Reading the interface of a minibinder against a streptococcal oxidoreductase

Our starting design is an 84-residue helical minibinder, modelled against a putative oxidoreductase from Streptococcus.

Target sequence: MSDKNLLLIGSESYICKDFLERYGDQYNVVVGIDFPKTSENLEHYLSIDFRHNDSFEKIESFLKKLNLSFSSIVFASDINYMNDVFGVTLKDWDATFDINVKAALFSMKAVYDYLSEKVAIVFIASQNGVIANSQRVDYGPSKSALIHLAKNLSVDYACIDDKDIRVNTISPSYVKTDANKDLLDSYFGQRLRTRIPYRRFVDLEDVSYSIRFLLSDQSKSIRGQNFVLDYGYTIV

Starting design: MALTKEEAAERVRRNARRLLRRLPGPDREEVKEVMSAPPDEKKKDPDLPPSPVVEAFIQLLFLLTNSGFSLEEALAIVRDALGF

The two are predicted to dock like this:
Amino acid sequence: MSDKNLLLIGSESYICKDFLERYGDQYNVVVGIDFPKTSENLEHYLSIDFRHNDSFEKIESFLKKLNLSFSSIVFASDINYMNDVFGVTLKDWDATFDINVKAALFSMKAVYDYLSEKVAIVFIASQNGVIANSQRVDYGPSKSALIHLAKNLSVDYACIDDKDIRVNTISPSYVKTDANKDLLDSYFGQRLRTRIPYRRFVDLEDVSYSIRFLLSDQSKSIRGQNFVLDYGYTIV
Amino acid sequence: MALTKEEAAERVRRNARRLLRRLPGPDREEVKEVMSAPPDEKKKDPDLPPSPVVEAFIQLLFLLTNSGFSLEEALAIVRDALGF
């Protein structure tokens, strides 16, 4: 299809990088938006700091110059400051909600005129939006808000006659990556995995496959849902 | 967006000091014992999950490795904050 274009917000994240590596060749054009000044892997890239309110005007201007229609969007922008209640600051709280929540909503507003007639959108949330963990007093609520935002967007988009837009979230538990595999395979990872009913960490491939599924027509009836990938961690 | 290595290390040192300051002596010794274990320790396989404080320190290692530190570098940072 000539309109199979992908927009990645948070494009330099390990989740988006793995998705691109496995499935990027299924798209005509891939466009990235993230914080780093440059991207090694994406021809079409905009550097954005979501803590700044002019971000969304910049995004719309960028998309206007590209003049593309997007059928697939992944939102994976996030920050985790590892704050407990004693250490959290108003600055960290505001930045967390700007990057993890406000950026999702207002990016969807900025991209709206550049959507194809049929669009699938995936937000990357976290198990910390479903259950509590220590040192997550700002991060956890932000991910809960993102999960709920996908529901509210889905309801509002259901009123649109000329586009079919669906939004779902993925909430992974601990994801095994090249960066953390030595930790997760060590004694310390062994201690951590005892909290997980099935005693396993999530494979990065499984996250990418779930994104592919939720972006495909095979999931067309799935709207406003949160897919938890956790080996049972959040159900007990 | 990930924290830079410098930001992650600063936050981990601050968090580790704050967590340690709140611990009674026996809990402090448990954390030091666990965090001093070699990463390849194979014969200590507890049936029970870690205590919440031990888990909090392991999660600091997780933040550091996700921010670009090796496991050895991450352990050095946490152990230094513990007073090793």

The binder's opening loop and first helix lie along the target's loop around Ile79, Tyr81 and Asp84. Its third helix rests against target Tyr174, Leu183 and Phe188, while a long loop passes target Tyr187 and Arg191. Residues belong to the binder unless marked as the target's. All structures and binding effects here are computed estimates, which experiments would have to confirm.

Is the variant with Arg11→Lys, Arg22→Glu, Gln59→Phe and Thr65→Leu a stronger binder than the running best, our starting design? Prediction: no, equivalent. Lys11 preserves the salt bridge to target Asp92, while Glu22 leaves target Phe86. On the third helix, Phe59 trades hydrogen bonds to target Ser134 and Tyr174 for broader packing, and Leu65 reaches target Ala179. Gains and losses may cancel, and we keep the starting design.

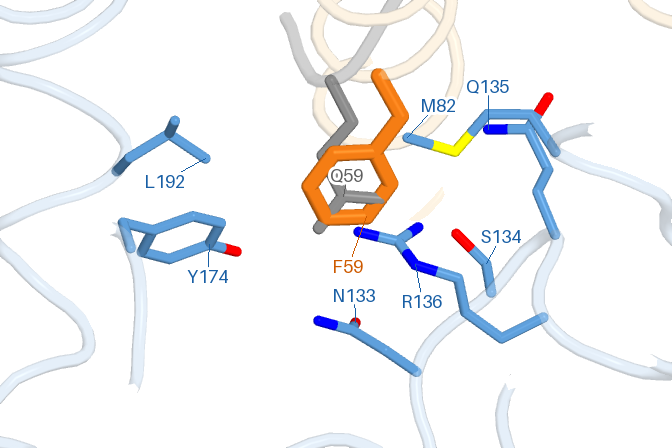
Gln59→Phe near target Ser134 and Tyr174, with the old side chain gray, the new one orange and target residues blue. In every panel, a dashed line is a polar contact in that particular model; the text counts only contacts that most of the models share.

Do Leu3→Met, Asn15→Gly, Ala37→Ile and Arg79→Val reduce binding? Prediction: no, binding holds. Met3 keeps target Tyr81 but loses target Ile79, and Ile37 still meets target Tyr187. Val79 gives up only a glancing contact. Gly15 forfeits hydrogen bonds to target Met82 and Gln135, which suggests they are dispensable. Nothing is carried forward.

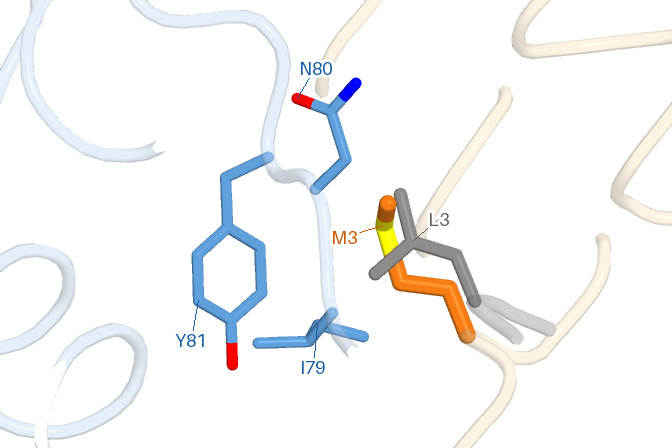
Leu3→Met beside target Ile79 and Tyr81.

May I ask whether Lys44→Arg with Leu48→Lys is bad news for binding? Prediction: no, it is good news. In the long loop, Arg44 gains a contact with target Tyr187, plausibly because its flat guanidinium suits an aromatic ring. Lys48 lies against target Arg191 and forms a backbone hydrogen bond with it, where leucine only grazed target Thr194. This pair gives us a new running best.

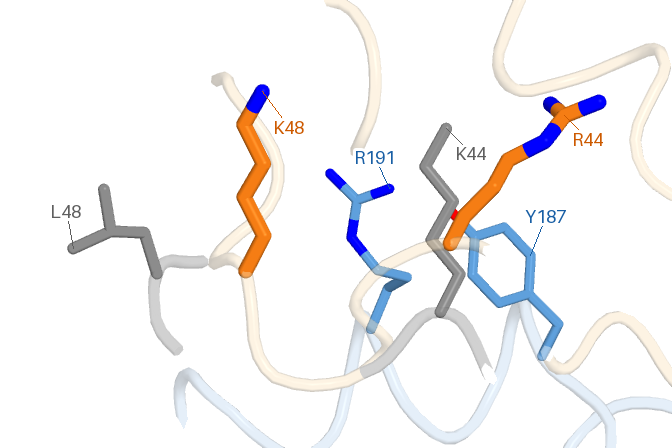
Leu48→Lys and Lys44→Arg with target Tyr187 and Arg191.

How would you summarise the effect of Glu41→Lys and Phe62→Tyr? Prediction: unaltered binding. Tyr62 occupies the same patch as phenylalanine, among target Tyr174, Asn180, Leu183 and Leu184, with no new hydrogen bond. Lys41 stays on target Tyr187, and Lys43 joins it as Arg44 leaves. We adopt neither edit.

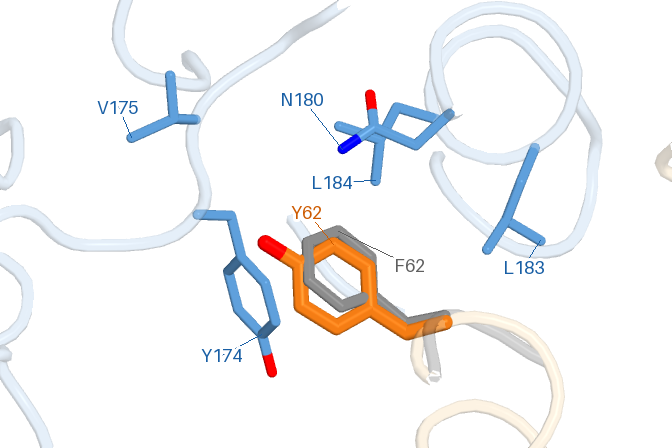
Phe62→Tyr among target Tyr174, Leu183 and Leu184.

Do Met1→Gln, Arg18→Ser, Pro52→Arg and Leu75→Gln make a stronger binder than the running best? Prediction: no, weaker. Ser18 loses the salt bridge to target Asp84, and Arg52 brings positive charge close to target Arg195. The glutamines keep their neighbours but set polar amides against target Phe35, Ile79 and Phe188. Any of these could contribute, and the set is dropped.

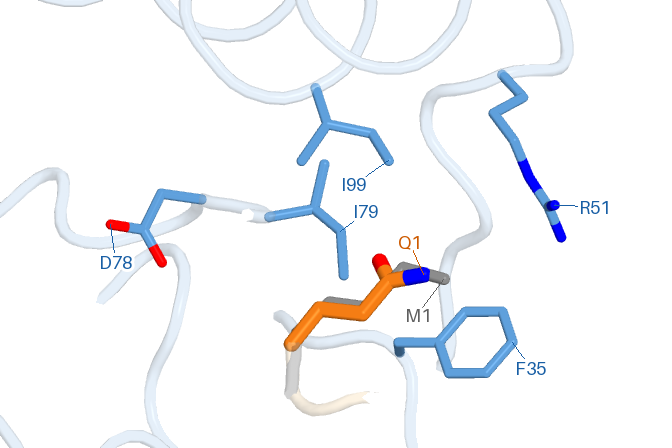
Met1→Gln near target Phe35, Asp78 and Ile79.

Does Leu63→Gln with Leu71→Lys reduce binding? Prediction: yes, it does. Gln63 still touches target Met82, and Lys71, on the fourth helix, still touches target Asp182 and Leu183 without forming a salt bridge. Poorer hydrophobic cover may be the cost, though Lys48 also loses its hydrogen bond. Both leucines stay.

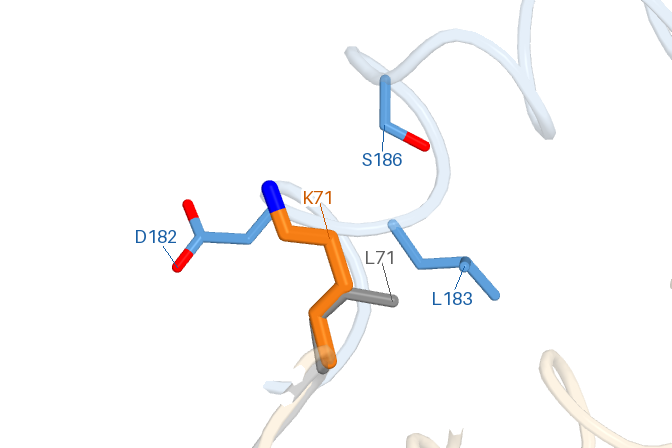
Leu71→Lys beside target Asp182 and Leu183.

Are Met35→Glu, Pro46→Glu, Val54→Gln and Glu55→Leu bad news for binding? Prediction: yes, very bad news. Glu35, on the second helix, largely withdraws from target Phe188, a poor partner for a carboxylate. Leu55 loses the salt bridge to target Arg195 and the hydrogen bond to target Tyr233. Glu46 stays on target Gln190 and Gln54 bonds to target Arg191, but Glu41 and Arg44 leave target Tyr187. We discard the set without a single culprit.

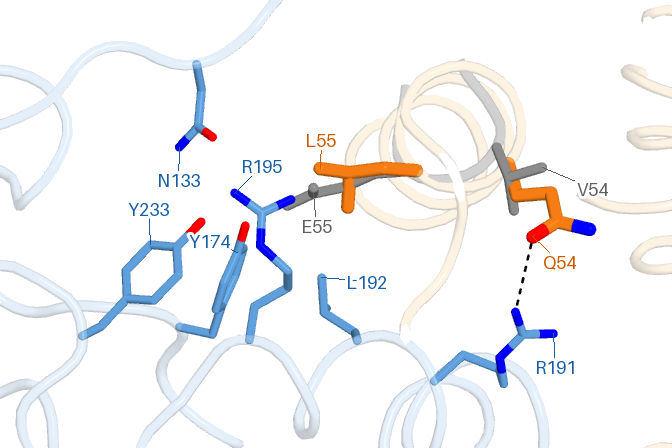
Glu55→Leu and Val54→Gln near target Arg191, Arg195 and Tyr233.

What follows for binding from Glu33→Asp, Leu63→His, Thr65→Val and Asp80→Glu? Prediction: enhanced binding. Val65 replaces a hydroxyl with a methyl group, which may suit target Leu183, and adds contact with target Asn180. His63 remains on target Met82, so that site can accept a polar side chain. Neither acidic residue holds a steady contact. The credit cannot be divided, and all four enter the running best.

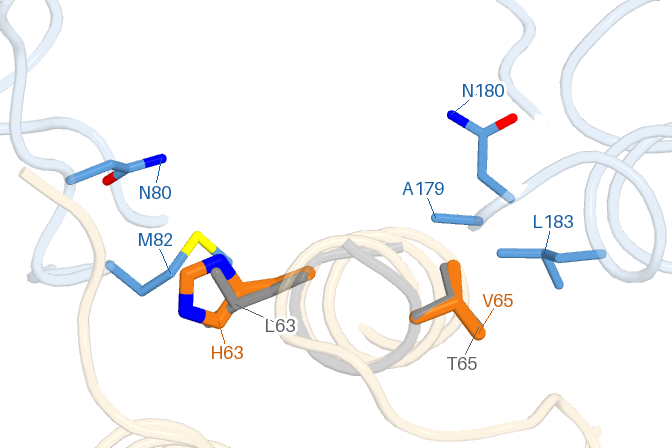
Thr65→Val and Leu63→His with target Met82, Asn180 and Leu183.

Is the variant with Ala2→Trp, Arg22→Tyr, Lys48→Gln and Ile58→Phe stronger than the running best? Prediction: no, weaker. Trp2 spreads over target Phe35, Ile79 and Ile99, but apparently displaces Met1, which loses its packing and its backbone hydrogen bond to target Asp78. Tyr22 leaves target Phe86, Gln48 keeps its backbone bond, and Phe58 extends to target Tyr174 and Leu183. Added contact is no guarantee, and we keep none of it.

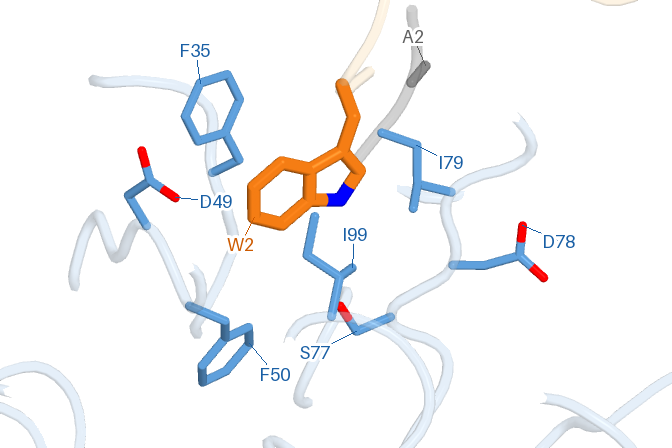
Ala2→Trp near target Phe35, Ile79 and Ile99.

Do Pro39→Val and Leu61→His reduce binding? Prediction: yes, greatly. His61 puts a polar ring against target Leu183 and Phe188, where leucine matched the greasy surface. Val39 retains its backbone hydrogen bond to target Tyr187, but Ala37 and Glu41 slip off that residue, perhaps because the loop misses proline's stiffness. Both edits are rejected.

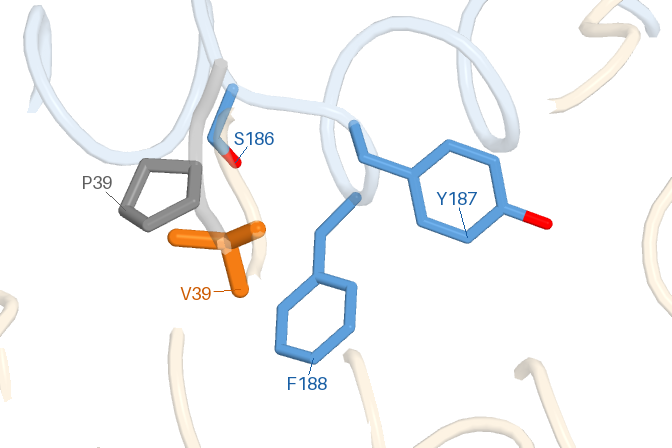
Pro39→Val beside target Ser186, Tyr187 and Phe188.

Might Glu7→Leu, Arg22→Glu, Ala37→Gly and Leu60→Ile be bad news for binding? Prediction: yes, bad news. Leu7 makes no lasting contact, and Ile60 stays on target Gln135. Glu22 again leaves target Phe86, though that was tolerated in the first trial. Suspicion falls more on flexible Gly37, which loses target Tyr187 along with Glu41, Arg44 and Pro46. The running best stands.

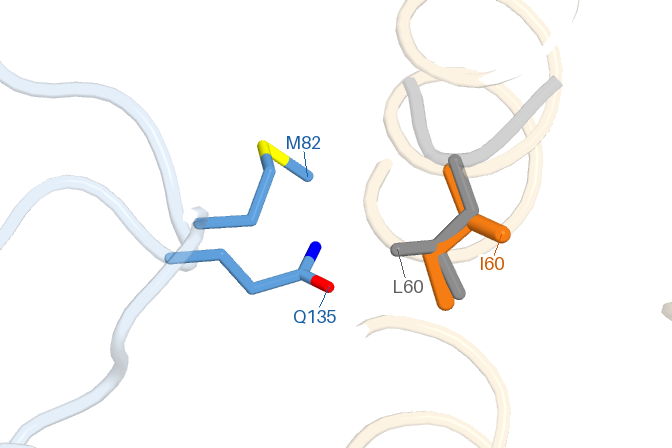
Leu60→Ile near target Met82 and Gln135.

What is the consequence of Asp45→Phe with Leu61→Tyr? Prediction: reduced binding. Phe45 gains packing on target Gln190, Arg191 and Thr194, and Tyr61 keeps leucine's partners. However, Met35 loses target Phe188, while Arg44 and Pro46 lose target Tyr187. The larger rings may push their neighbours aside, and we leave both behind.

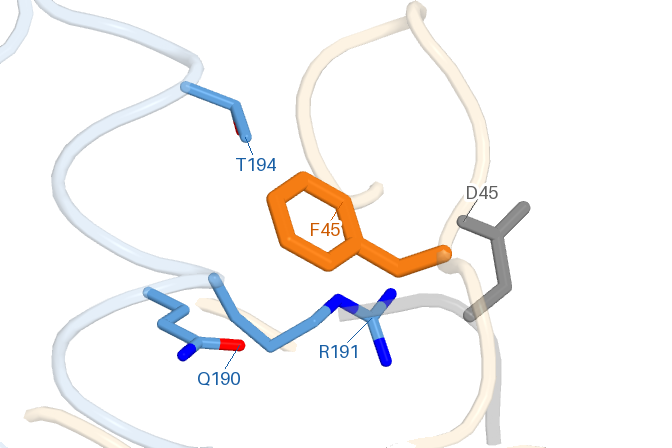
Asp45→Phe by target Gln190, Arg191 and Thr194.

Do Glu7→Phe and Ile58→Leu give a stronger binder than the running best? Prediction: no, equivalent. Phe7 settles against target Tyr81 as Arg11 leaves it, seemingly an exchange of partners. Leu58, aliphatic like isoleucine, keeps target Phe188 and Leu192 and also touches target Arg191. Neither is adopted.

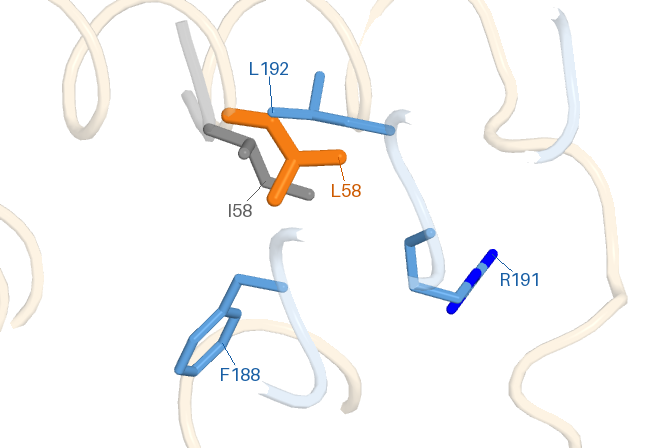
Ile58→Leu among target Phe188, Arg191 and Leu192.

Does combining Leu3→Val, Glu7→Met, Pro39→Gln and Ala56→Leu reduce binding? Prediction: yes, it reduces it. Val3 keeps its contacts and Met7 gains target Tyr81. But Gln39 loses the backbone hydrogen bond to target Tyr187, and Leu56 loses the one to target Gln135. These side chains may disturb close main-chain approaches, and the set is dropped.

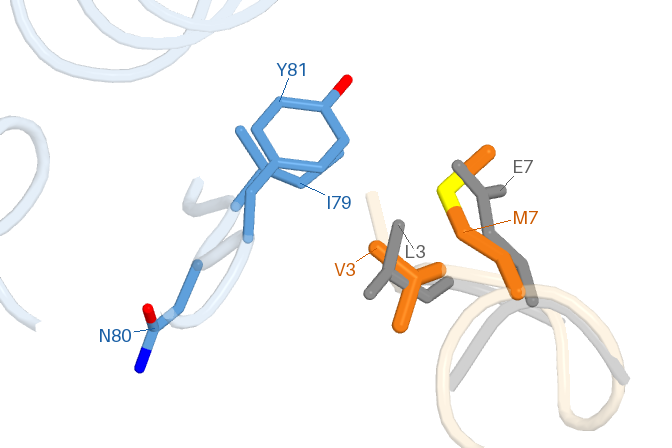
Leu3→Val and Glu7→Met near target Ile79 and Tyr81.

Would Arg22→Lys, Arg44→Val, Pro49→Asn and Pro50→Trp be bad news for binding? Prediction: yes, bad news. Lys22 and Val44 keep their partners, and Asn49 remains marginal. Trp50, for all its size, loses target Arg191, and Pro46 leaves target Tyr187 and Gln190. Removing adjacent prolines probably loosens the loop, so we keep the running best.

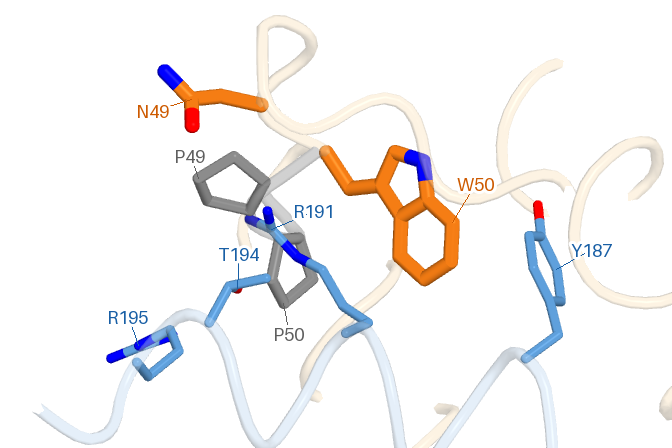
Pro50→Trp and Pro49→Asn near target Arg191, Thr194 and Arg195.

How would you sum up Asn15→Ala, Glu41→Asp, Gln59→Asn and Phe62→Tyr? Prediction: enhanced binding. Tyr62 keeps its packing and now hydrogen-bonds to the backbone of target Val175. The shorter Asn59 both bonds to and packs against target Tyr174. Ala15 reaches target Gln135 through a backbone hydrogen bond, and Asp41 stays on target Tyr187. Tyr62 came with no gain earlier, so its surroundings may matter. All four join the running best.

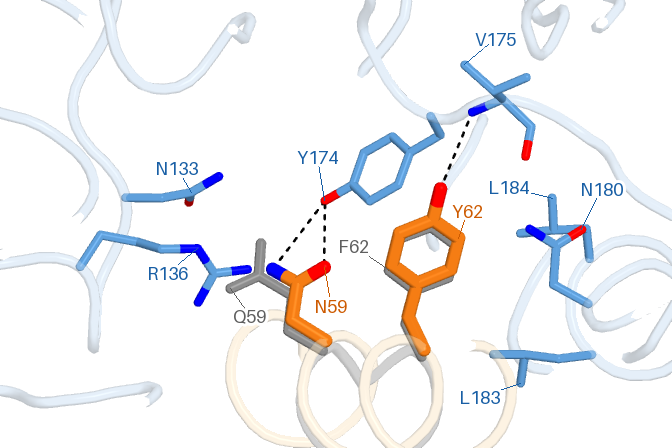
Phe62→Tyr and Gln59→Asn with target Tyr174 and Val175.

Is the variant with Glu55→Leu and Leu60→Trp stronger than the running best? Prediction: no, equivalent. Leu55 again gives up its polar links to target Arg195 and Tyr233, while Trp60 packs against target Gln135. Either tryptophan compensates, or those links matter less than the earlier loss with Leu55 might suggest. We retain neither edit.

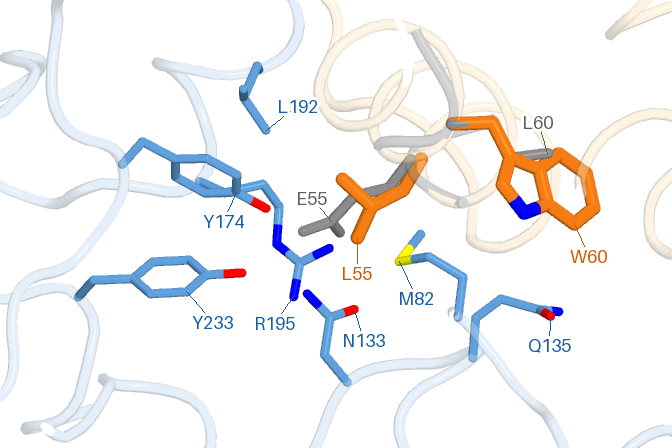
Glu55→Leu and Leu60→Trp near target Gln135, Arg195 and Tyr233.

Do Met1→Arg, Pro50→Asp, Ile58→Tyr and Tyr62→Phe reduce binding? Prediction: yes, greatly. Arg1 loses target Ile99 and approaches the like charge of target Arg51. Phe62 cannot bond to target Val175, and Tyr58 brings a bulky, hydroxyl-bearing ring to target Phe188 and Leu192. Asp50 gains a salt bridge to target Arg191, but Lys48 loses its packing there and Pro49 its backbone bond. The set is discarded.

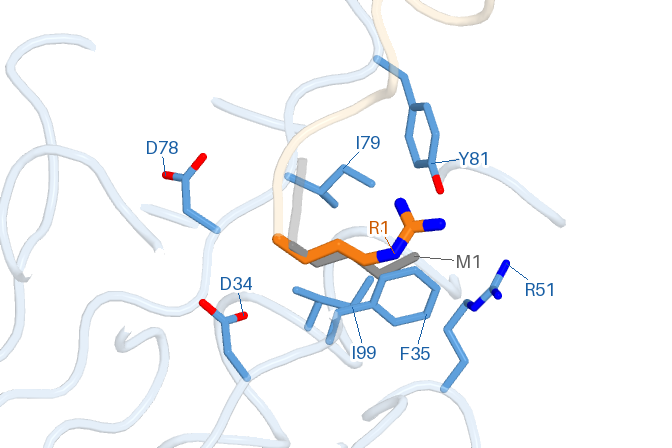
Met1→Arg near target Phe35, Arg51 and Ile99.

The overall best comes from the sixteenth trial and includes the edits of the third and eighth. It is predicted to bind far better than the start, with a confidently modelled interface.

Final design: MALTKEEAAERVRRAARRLLRRLPGPDREEVKDVMSAPPDDKKRDPDKPPSPVVEAFINLLYHLVNSGFSLEEALAIVREALGF

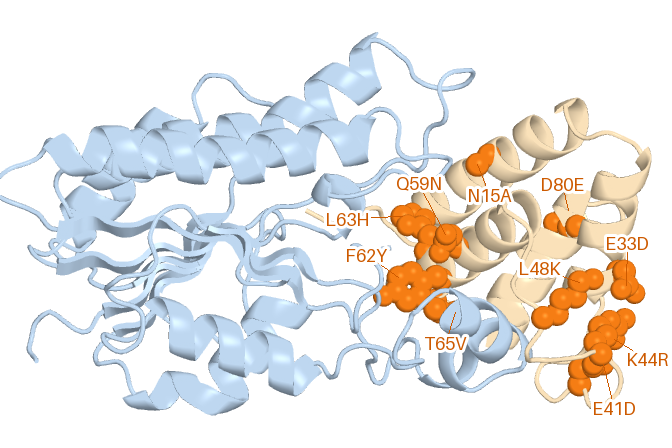
The final complex, with the target pale blue, the binder pale orange and side chains that differ from the start as orange spheres.

What, then, does this target want? Remembering that edits always came in groups, the predictions favor aliphatic side chains over target Leu183, Phe188 and Leu192: Met35, isoleucine or leucine at 58, Leu61, Val65, Leu71 and Leu75. Beside them they favor aromatic Tyr62, bonding to target Val175, and small amides at 59 and 66 for target Tyr174 and Asn180. Along target Tyr187 and Arg191, they favor Arg44 with Lys48, in a loop that retains its prolines. At the other end, they favor hydrophobic Met1 on target Phe35 and Ile79, with positive charges at 11 and 18 for target Asp92 and Asp84.

The predictions discourage polar groups on the hydrophobic patch, new positive charge beside target Arg51 or Arg195, and large rings that win contacts at their neighbours' expense.